# A minibinder on the helices and aromatic loop of a MalT-like TPR domain

The starting design was a 91-residue helical minibinder, modelled with its first helix lying across the MalT-like TPR region domain-containing protein from Micromonospora. All structures and effects on binding described here came from computation, and none was measured.

Target sequence: MALAGKADECHAALQRAERALTAPHASRAEWFSPFDANSLQVDVARCLLQLGDLTAAVDVLDGIIDEQPVGRVRSQALARLLLAAAMIGQGRADEACPVVHQAMEQSTGLGSAVVVGHLRQVALLLRSHVRHCAEVPPLLGRLQHTFRERNWVAAPLPNA

Starting binder: SKSRAELILESMAKELLKLAAEVEGIVDSNISSEEKVDLVIEALYRFFRDNPNISADPDEATDSLVKYMRENGVPVSEKSIKEIKEIFEAN

Modelled complex:
């Protein structure tokens, strides 16, 4: 798994967060509202996964999926792909497969490199479960077909 | 004590406030509009290189930034809008 180098970046992010939230911040520019604390929860989950804190990542991701407004299609798809990755890491590949199917349905028509990269990452993680999880071979077939159909075979993996 | 998730969020918020201050400083400066657009694009590039776990909805982030620049007297061409959106899409 290509997450080992990202632990140092997440550690640095944690230290910066402590300083940012203890400093008084009276205002942010209005143009910056898409980056507010609530919209960053997906990115927090990405960091938690990189740290190997699968339980905390699942907790954040469940909250995003249950409570995000309708119309946040990219955020919802990405949250589901991250949740699937966390579930696979917990040994729950059978539970991850329907989550990936749902993310694929939500990502139809999206041009997001980050979403595509996470689709490819999940496909890579699922390869080791082909023999043990009956839900995996048909999902991998669907993923591989989508990657070829959408010309995503060479798309970069996340955090390369 | 704060959760790990809260600490990560705090760090991301701090980095985003630094980006906001840099972009606003560029927009408020006395340089040409073309230079402002180039420097904003460079600041975005550097930010995502240094913060690979932070992302944004490309449509929302591009629209908000371009609107802000235009409201502050900085025209943004369609070519520049496309480049800004590609940065958000790649990250």
């Amino acid at each position: 798994m290509a997450l080992a180098g990202k632990a140092d970046e997440c550690h640095a992010a944690l230290q910066r967060a402590e300083r940012a939230l203890t400093a008084p911040h009276a205002s942010r520019a209005e143009w910056f509202s898409p980056f507010d604390a609530n919209s960053l929860q997906v990115d927090v989950a990405r960091c938690l996964l990189q740290l190997g804190d699968l339980t905390a990542a699942v907790d954040v991701l469940d909250g995003i999926i249950d409570e995000q407004p309708v119309g946040r299609v990219r955020s919802q798809a990405l949250a589901r792909l991250l949740l699937a990755a966390a579930m696979i890491g917990q040994g729950r590949a059978d539970e991850a497969c329907p989550v990936v199917h749902q993310a694929m349905e939500q990502s139809t028509g999206l041009g997001s490199a980050v979403v595509v990269g996470h689709l490819r990452q999940v496909a890579l993680l699922l390869r080791s479960h082909v023999r043990h999880c009956a839900e995996v071979p048909p999902l991998l077939g669907r993923l591989q077909h989508t990657f070829r159909e959408r010309n995503w075979v060479a798309a970069p993996l996340p955090n390369a | 004590s704060k959760s790990r998730a809260e600490l990560i969020l705090e760090s991301m918020a701090k980095e985003l406030l630094k980006l906001a201050a840099e972009v606003e400083g560029i927009v408020d400066s006395n340089i040409s509009s073309e230079e402002k657009v180039d420097l904003v694009i460079e600041a975005l590039y550097r930010f995502f290189r240094d913060n690979p776990n932070i992302s944004a909805d490309p449509d929302e982030a591009t629209d908000s930034l371009v609107k802000y620049m235009r409201e502050n007297g900085v025209p943004v061409s369609e070519k520049s809008i496309k480049e800004i959106k590609e940065i958000f899409e790649a990250n």

The binder's first helix ran from a hydrophobic patch around the target's Val44, Cys47 and Leu48 to an aromatic loop carrying Trp31, Phe32 and Phe35. Its third helix also met that loop, while its central loop hydrogen-bonded to the target's Asp43, Arg46 and Gln50. Below, mutated residues are always the binder's, and the partners they touch are the target's.

## The central loop and the first helix

The first variant changed asparagine 53 to tyrosine. The asparagine had rested on Cys47 and hydrogen-bonded to Gln50. Carrying this mutation, the binder was predicted to attach about as firmly as before. Tyrosine kept both partners, added a backbone hydrogen bond to Arg46 and lay against Arg46 and Ala160, but these contacts brought no evident advantage, and it was not kept.

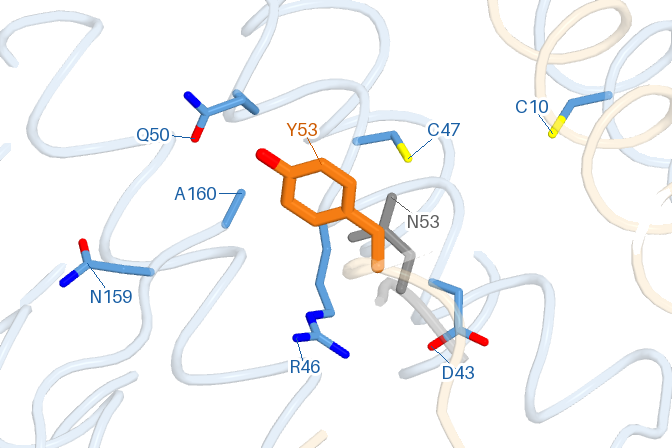
Asparagine 53 to tyrosine, with the old side chain gray, the new one orange and target residues, including Arg46, Cys47 and Gln50, blue. These views use one predicted model apiece and draw its polar contacts as dashes; the text counts only contacts that most of the models share.

Next came glutamate 15 to tyrosine, at a first-helix position with no consistent partner. Modelled binding held steady. The tyrosine found no partner either, and the starting design remained the best so far.

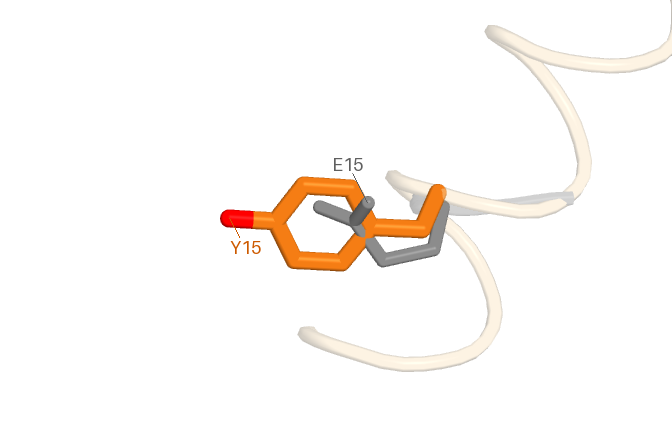
Glutamate 15 to tyrosine, with no target residue close enough to draw.

Alanine 20 to lysine replaced a small first-helix side chain that touched Phe32. The predicted hold on the target tightened, making this the best design so far. Lysine lay against both Trp31 and Phe32. Its long aliphatic stem probably covered the rings better than a methyl group could, outweighing the nearby like charge of the target's Arg28.

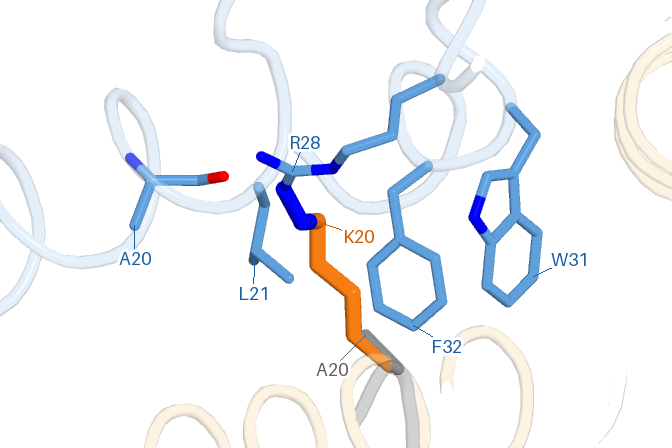
Alanine 20 to lysine, beside the target's Arg28, Trp31 and Phe32.

On that background, leucine 9 to tyrosine altered a first-helix residue touching Leu14, Leu40 and Val44. The design became a tighter binder in the prediction, and the mutation was carried forward. Tyrosine kept those partners and reached Gln41, while the binder's Met12 gained Leu40. The ring may have filled the space between the target's helices more fully.

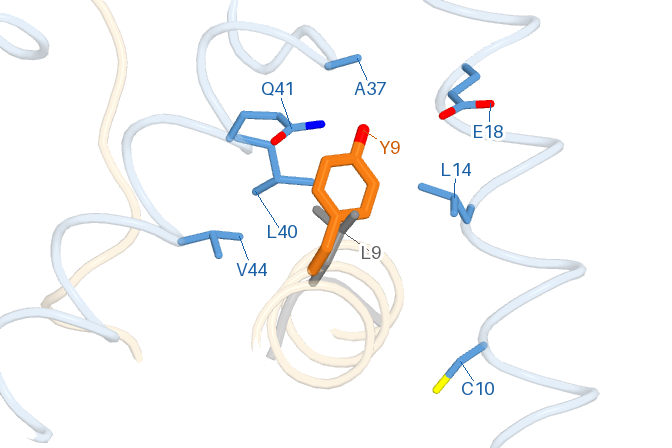
Leucine 9 to tyrosine, among the target's Leu14, Leu40, Gln41 and Val44.

## The flanks of the interface

Glutamate 10 to tyrosine was combined with isoleucine 54 to alanine. The glutamate had touched Cys10 and Leu14 and hydrogen-bonded to His11; the isoleucine, in the central loop, had leaned on Phe35. Predicted affinity was much lower. Tyrosine met Ala13 and Leu14, alanine only grazed Asp43 and Arg46, and the binder's loop lost hydrogen bonds to the target's Arg46 and Arg74. A disturbed loop is a plausible cause, though neither mutation was tested alone.

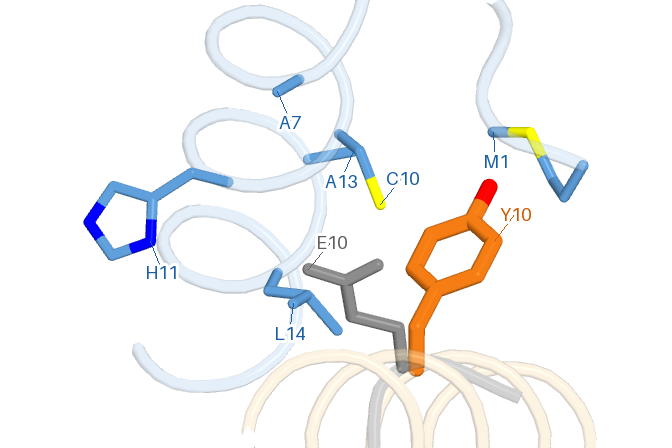
Glutamate 10 to tyrosine, near the target's Cys10, His11, Ala13 and Leu14.

Isoleucine 54 to proline, again replacing the Phe35 contact, came with glutamate 71 to aspartate, at a third-helix position that brushed Arg28. The pair was computed to be detrimental. Aspartate had no lasting partner. Proline sat against Arg46 and Val114 and made a backbone hydrogen bond to Arg74, but the binder's Pro52 and Asn53 lost theirs to Arg46. The loop seemed to have been reseated less favorably.

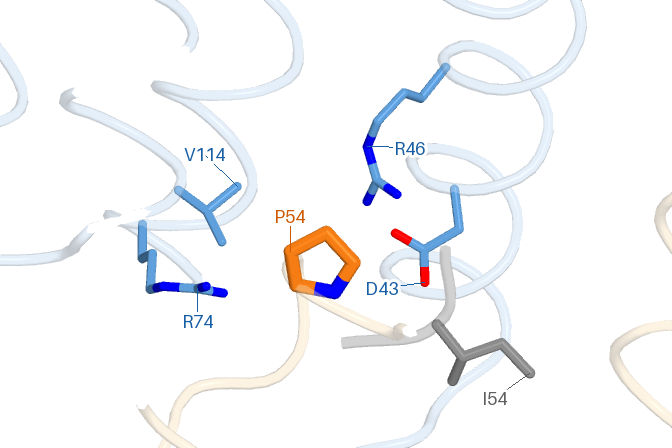
Isoleucine 54 to proline, with the target's Asp43, Arg46, Arg74 and Val114.

Another variant joined arginine 4 to leucine, glutamate 10 to aspartate and asparagine 53 to tyrosine. The arginine had touched Leu48 and formed a salt bridge with Asp53, the glutamate had bonded to His11, and the asparagine to Arg46 and Gln50. The binder was expected to attach with about equal firmness, and the set was dropped. Leucine kept Leu48, aspartate lost contact, and tyrosine lay along Arg46, Cys47 and Gln50. Neither the salt bridge nor the His11 bond appeared essential.

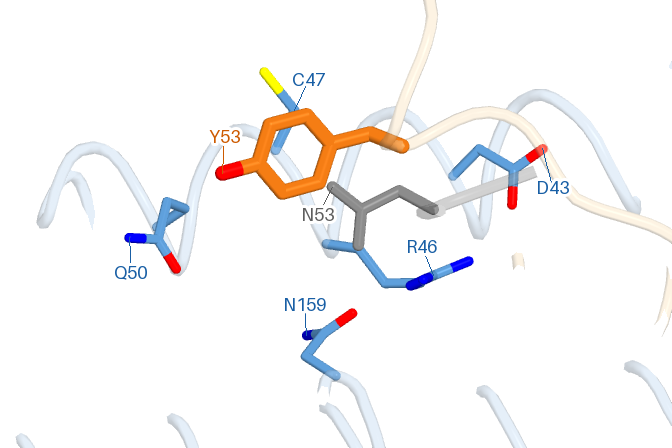
Asparagine 53 to tyrosine, against the target's Arg46, Cys47 and Gln50.

Glutamate 10 to aspartate returned with alanine 5 to serine and glutamate 71 to lysine. Beyond the contacts of the binder's Glu10 around His11, Ala5 had skimmed Val44, Leu48 and Val60, and Glu71 had skimmed Arg28. Binding stayed level in the model, so none was retained. Serine sat much as alanine had, and the other replacements had no regular partners, suggesting that these edge contacts contributed little.

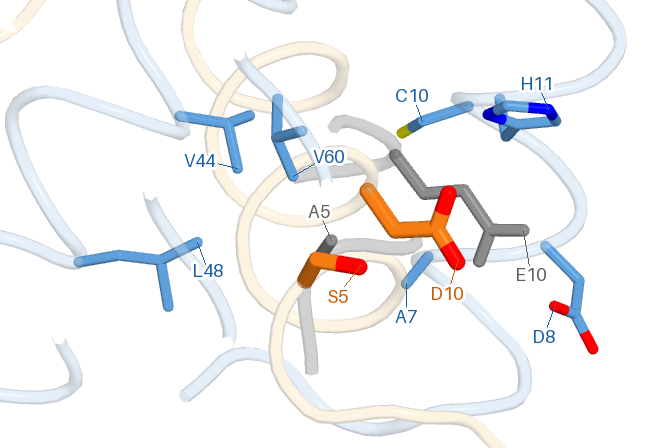
Glutamate 10 to aspartate and alanine 5 to serine, near the target's Cys10, His11, Val44, Leu48 and Val60.

## Around the target's Cys47 and Leu48

Isoleucine 8 to asparagine changed the first-helix residue nestled against Val44, Cys47 and Leu48. The computed hold loosened drastically, and the binder could no longer be placed reliably on the target. Burying an amide on this hydrophobic patch would probably cost its hydrogen bonds to water with little in return.

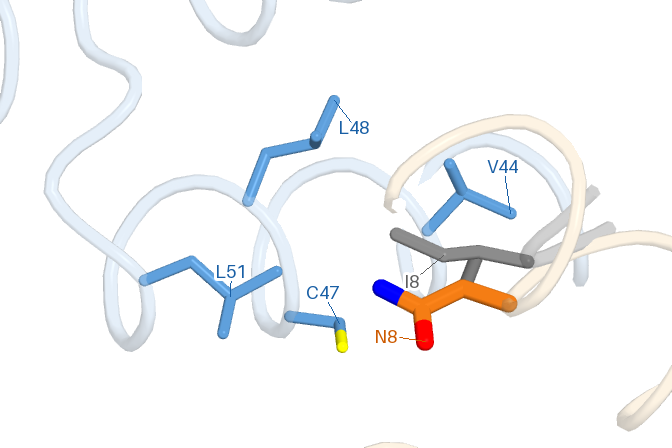
Isoleucine 8 to asparagine, laid onto the earlier pose beside the target's Val44, Cys47, Leu48 and Leu51.

Alanine 5 to proline, isoleucine 41 to leucine and asparagine 53 to leucine were introduced together. The alanine had only skimmed the patch, the isoleucine in the second helix had no regular partner, and the asparagine had touched Cys47 and bonded to Arg46 and Gln50. The result was a tighter predicted binder and the best design so far. Proline settled onto Leu48 and Val60, while the binder's Leu41 remained out of contact. Its Leu53 gave up the Gln50 bond, kept the backbone bond to Arg46 and touched Cys47 and Ala160. Better nonpolar packing may explain the gain, but no single mutation can be credited.

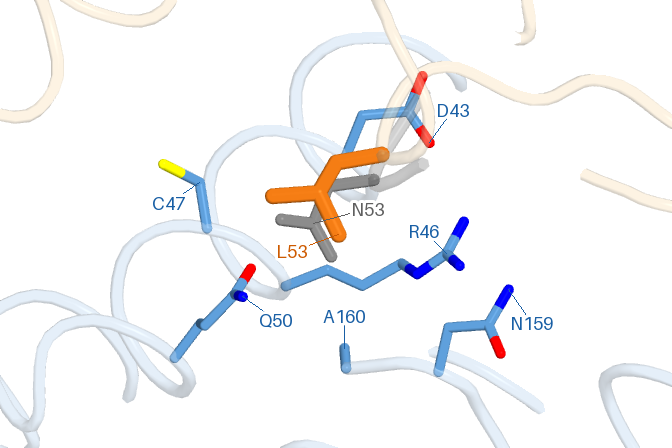
Asparagine 53 to leucine, near the target's Arg46, Cys47, Gln50 and Ala160.

## The aromatic loop and the neighboring helices

Leucine 65 to isoleucine altered a third-helix contact with Trp31. Afterward, the modelled affinity was about the same. Isoleucine still touched the indole, which apparently accepted either shape, and leucine stayed.

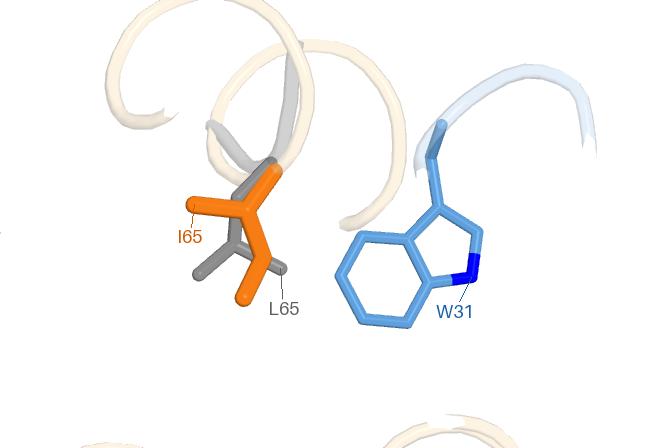
Leucine 65 to isoleucine, beside the target's Trp31.

Leucine 7 to lysine, glutamate 10 to aspartate and lysine 20 to arginine followed. The leucine had no consistent partner, the glutamate now only brushed Leu14, and the lysine covered Trp31 and Phe32. The combination was predicted to be inconsequential and was not kept. The binder's Lys7 and Asp10 made no lasting contact. Arginine covered the same rings and added Leu21, so either long, basic side chain seemed to serve.

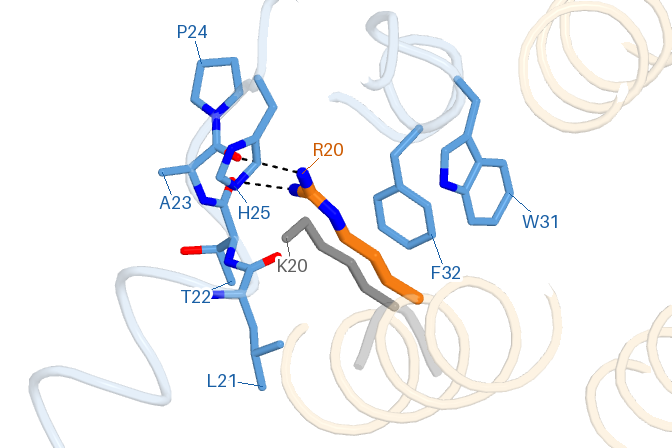
Lysine 20 to arginine, with the target's Leu21, Trp31 and Phe32.

Isoleucine 8 to alanine came with alanine 13 to histidine and asparagine 91 to tryptophan. The isoleucine had covered Val44, Cys47 and Leu48, the alanine had grazed Leu21 and Leu40, and the terminal asparagine had grazed Arg46. This binder was predicted to attach less firmly. Its pose shifted, with histidine meeting Leu40, tryptophan making a backbone bond to Arg74, and the new alanine keeping only Val44. Uncovering the patch is a likely contributor, consistent with the earlier asparagine at position 8.

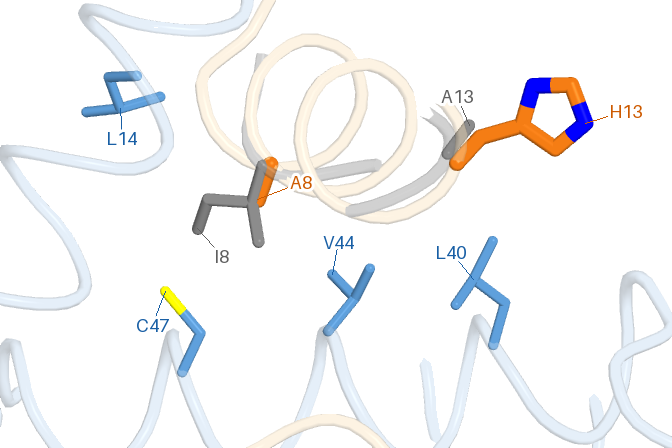
Isoleucine 8 to alanine and alanine 13 to histidine, near the target's Leu14, Leu40, Val44 and Cys47.

The next variant combined lysine 2 to glutamate, leucine 16 to glutamate and phenylalanine 88 to tryptophan. The lysine had brushed His11, the leucine had sat among Phe32, Phe35 and Leu40, and the phenylalanine, in the fourth helix, had touched Phe35. Modelled binding dropped steeply. In a shifted pose, the binder's Glu2 met Leu21 and its Trp88 met Pro34 and Phe35. Its Glu16 hydrogen-bonded to Ser33 and kept Phe35, but lost Phe32 and Leu40. A carboxylate in that hydrophobic cluster is the natural suspect, although it was not isolated.

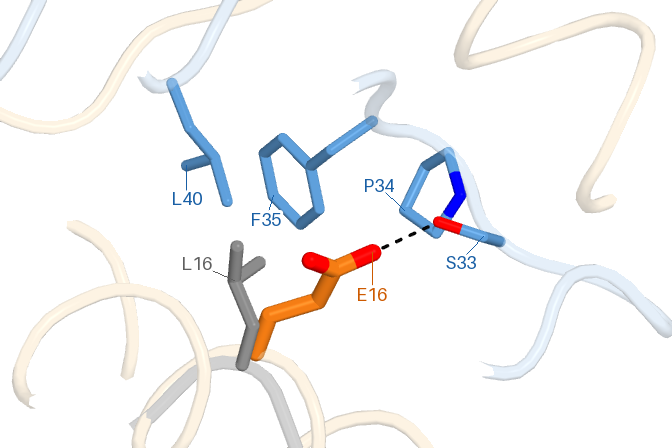
Leucine 16 to glutamate, with the target's Ser33, Pro34, Phe35 and Leu40.

## The start of the first helix and the central loop

Proline 5 to isoleucine was paired with leucine 53 to valine. The proline had touched Leu48 and Val60, and the leucine Cys47 and Ala160. The predicted hold loosened greatly. Isoleucine traded Val60 for Cys10; valine lost Ala160 but stayed against Cys47 and kept the backbone bond to Arg46. These modest changes did not explain so large a loss.

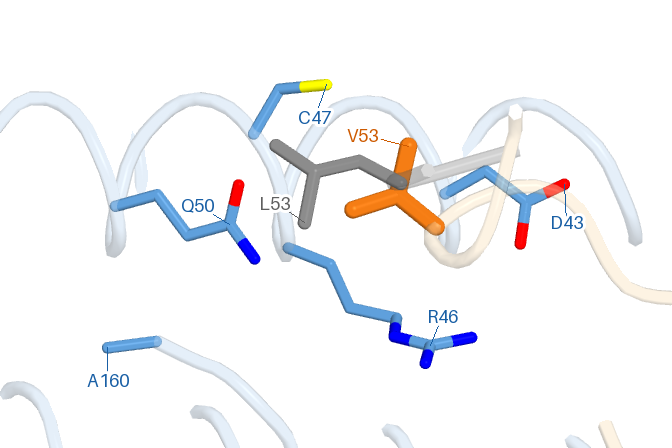
Leucine 53 to valine, near the target's Arg46, Cys47 and Ala160.

Proline 5 to valine was then tested alone, replacing the same contacts with Leu48 and Val60. The design became a weaker binder by prediction. Valine kept both and added Cys10 and Leu14, yet the binder's Tyr9 lost Gln41 and its Ser55 lost a hydrogen bond to Arg46. Proline suits the first turn of a helix, and a beta-branched replacement may have seated this one less well.

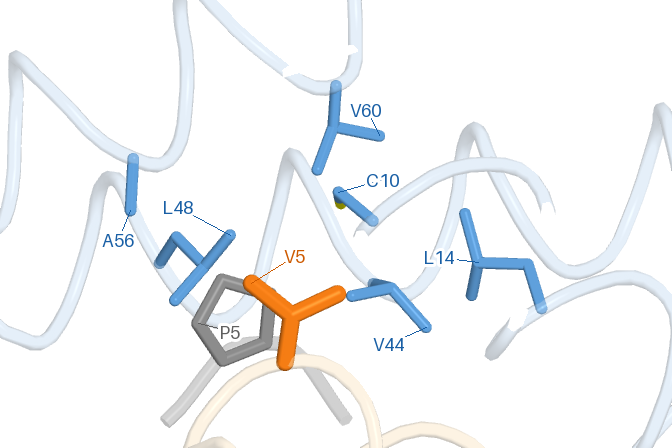
Proline 5 to valine, among the target's Cys10, Leu14, Leu48 and Val60.

Tyrosine 9 to threonine was combined with serine 55 to histidine. The tyrosine had touched Leu40, Gln41 and Val44, and the serine, in the central loop, had hydrogen-bonded to Ser39, Asp43 and Arg46. Predicted affinity was higher, and both mutations were kept. Threonine met Ala13 and Leu14 instead. Histidine retained the backbone bonds to Ser39 and Asp43, fitted against Ser39 and Val42, and hydrogen-bonded to Asp43 and Ser75. The imidazole may have filled this partly polar hollow better, though threonine's share could not be separated.

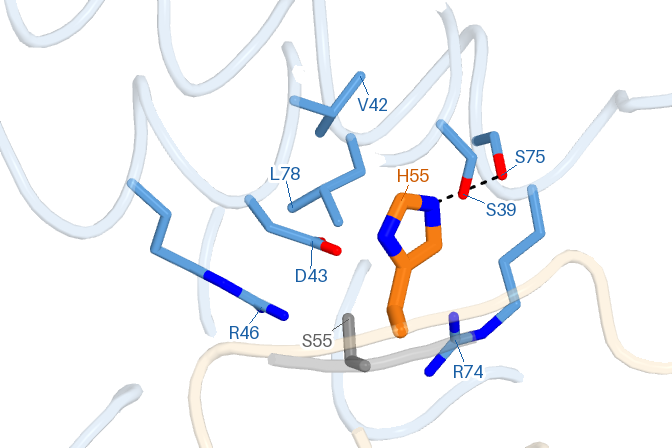
Serine 55 to histidine, among the target's Ser39, Val42, Asp43, Arg46 and Ser75.

## What the target wants from a binder

That last variant was the best overall, with a confidently modelled interface and far stronger predicted binding than the start. It differed from the starting binder at Pro5, Thr9, Lys20, Leu41, Leu53 and His55.

Final binder: SKSRPELITESMAKELLKLKAEVEGIVDSNISSEEKVDLVLEALYRFFRDNPLIHADPDEATDSLVKYMRENGVPVSEKSIKEIKEIFEAN

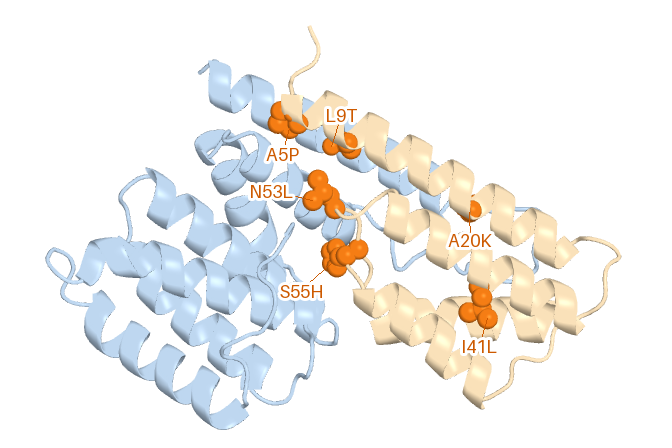
The final complex, with the target pale blue, the binder pale orange and side chains that differ from the start as orange spheres.

The predictions favored continuous nonpolar cover along the binder's first helix. Its Ile8 against the target's Val44, Cys47 and Leu48 had the clearest support, with proline preferred to valine at position 5. The target's aromatic loop suited leucine at binder position 16, a long lysine or arginine at 20, and leucine or isoleucine at 65. Position 9 followed no simple size rule, since tyrosine helped alone and threonine worked alongside His55.

In the binder's central loop, the favored arrangement kept backbone hydrogen bonds to the target's Ser39, Asp43 and Arg46, with leucine at 53, isoleucine at 54 and histidine at 55, although support for each came from combined mutations. Changes at the binder's edge, such as tyrosine at 15 or aspartate at 10, offered little. The predictions argued most directly against a polar residue at 8 and valine at 5 and, less certainly, against shrinking 8, putting an acid at 16, or placing alanine or proline at 54.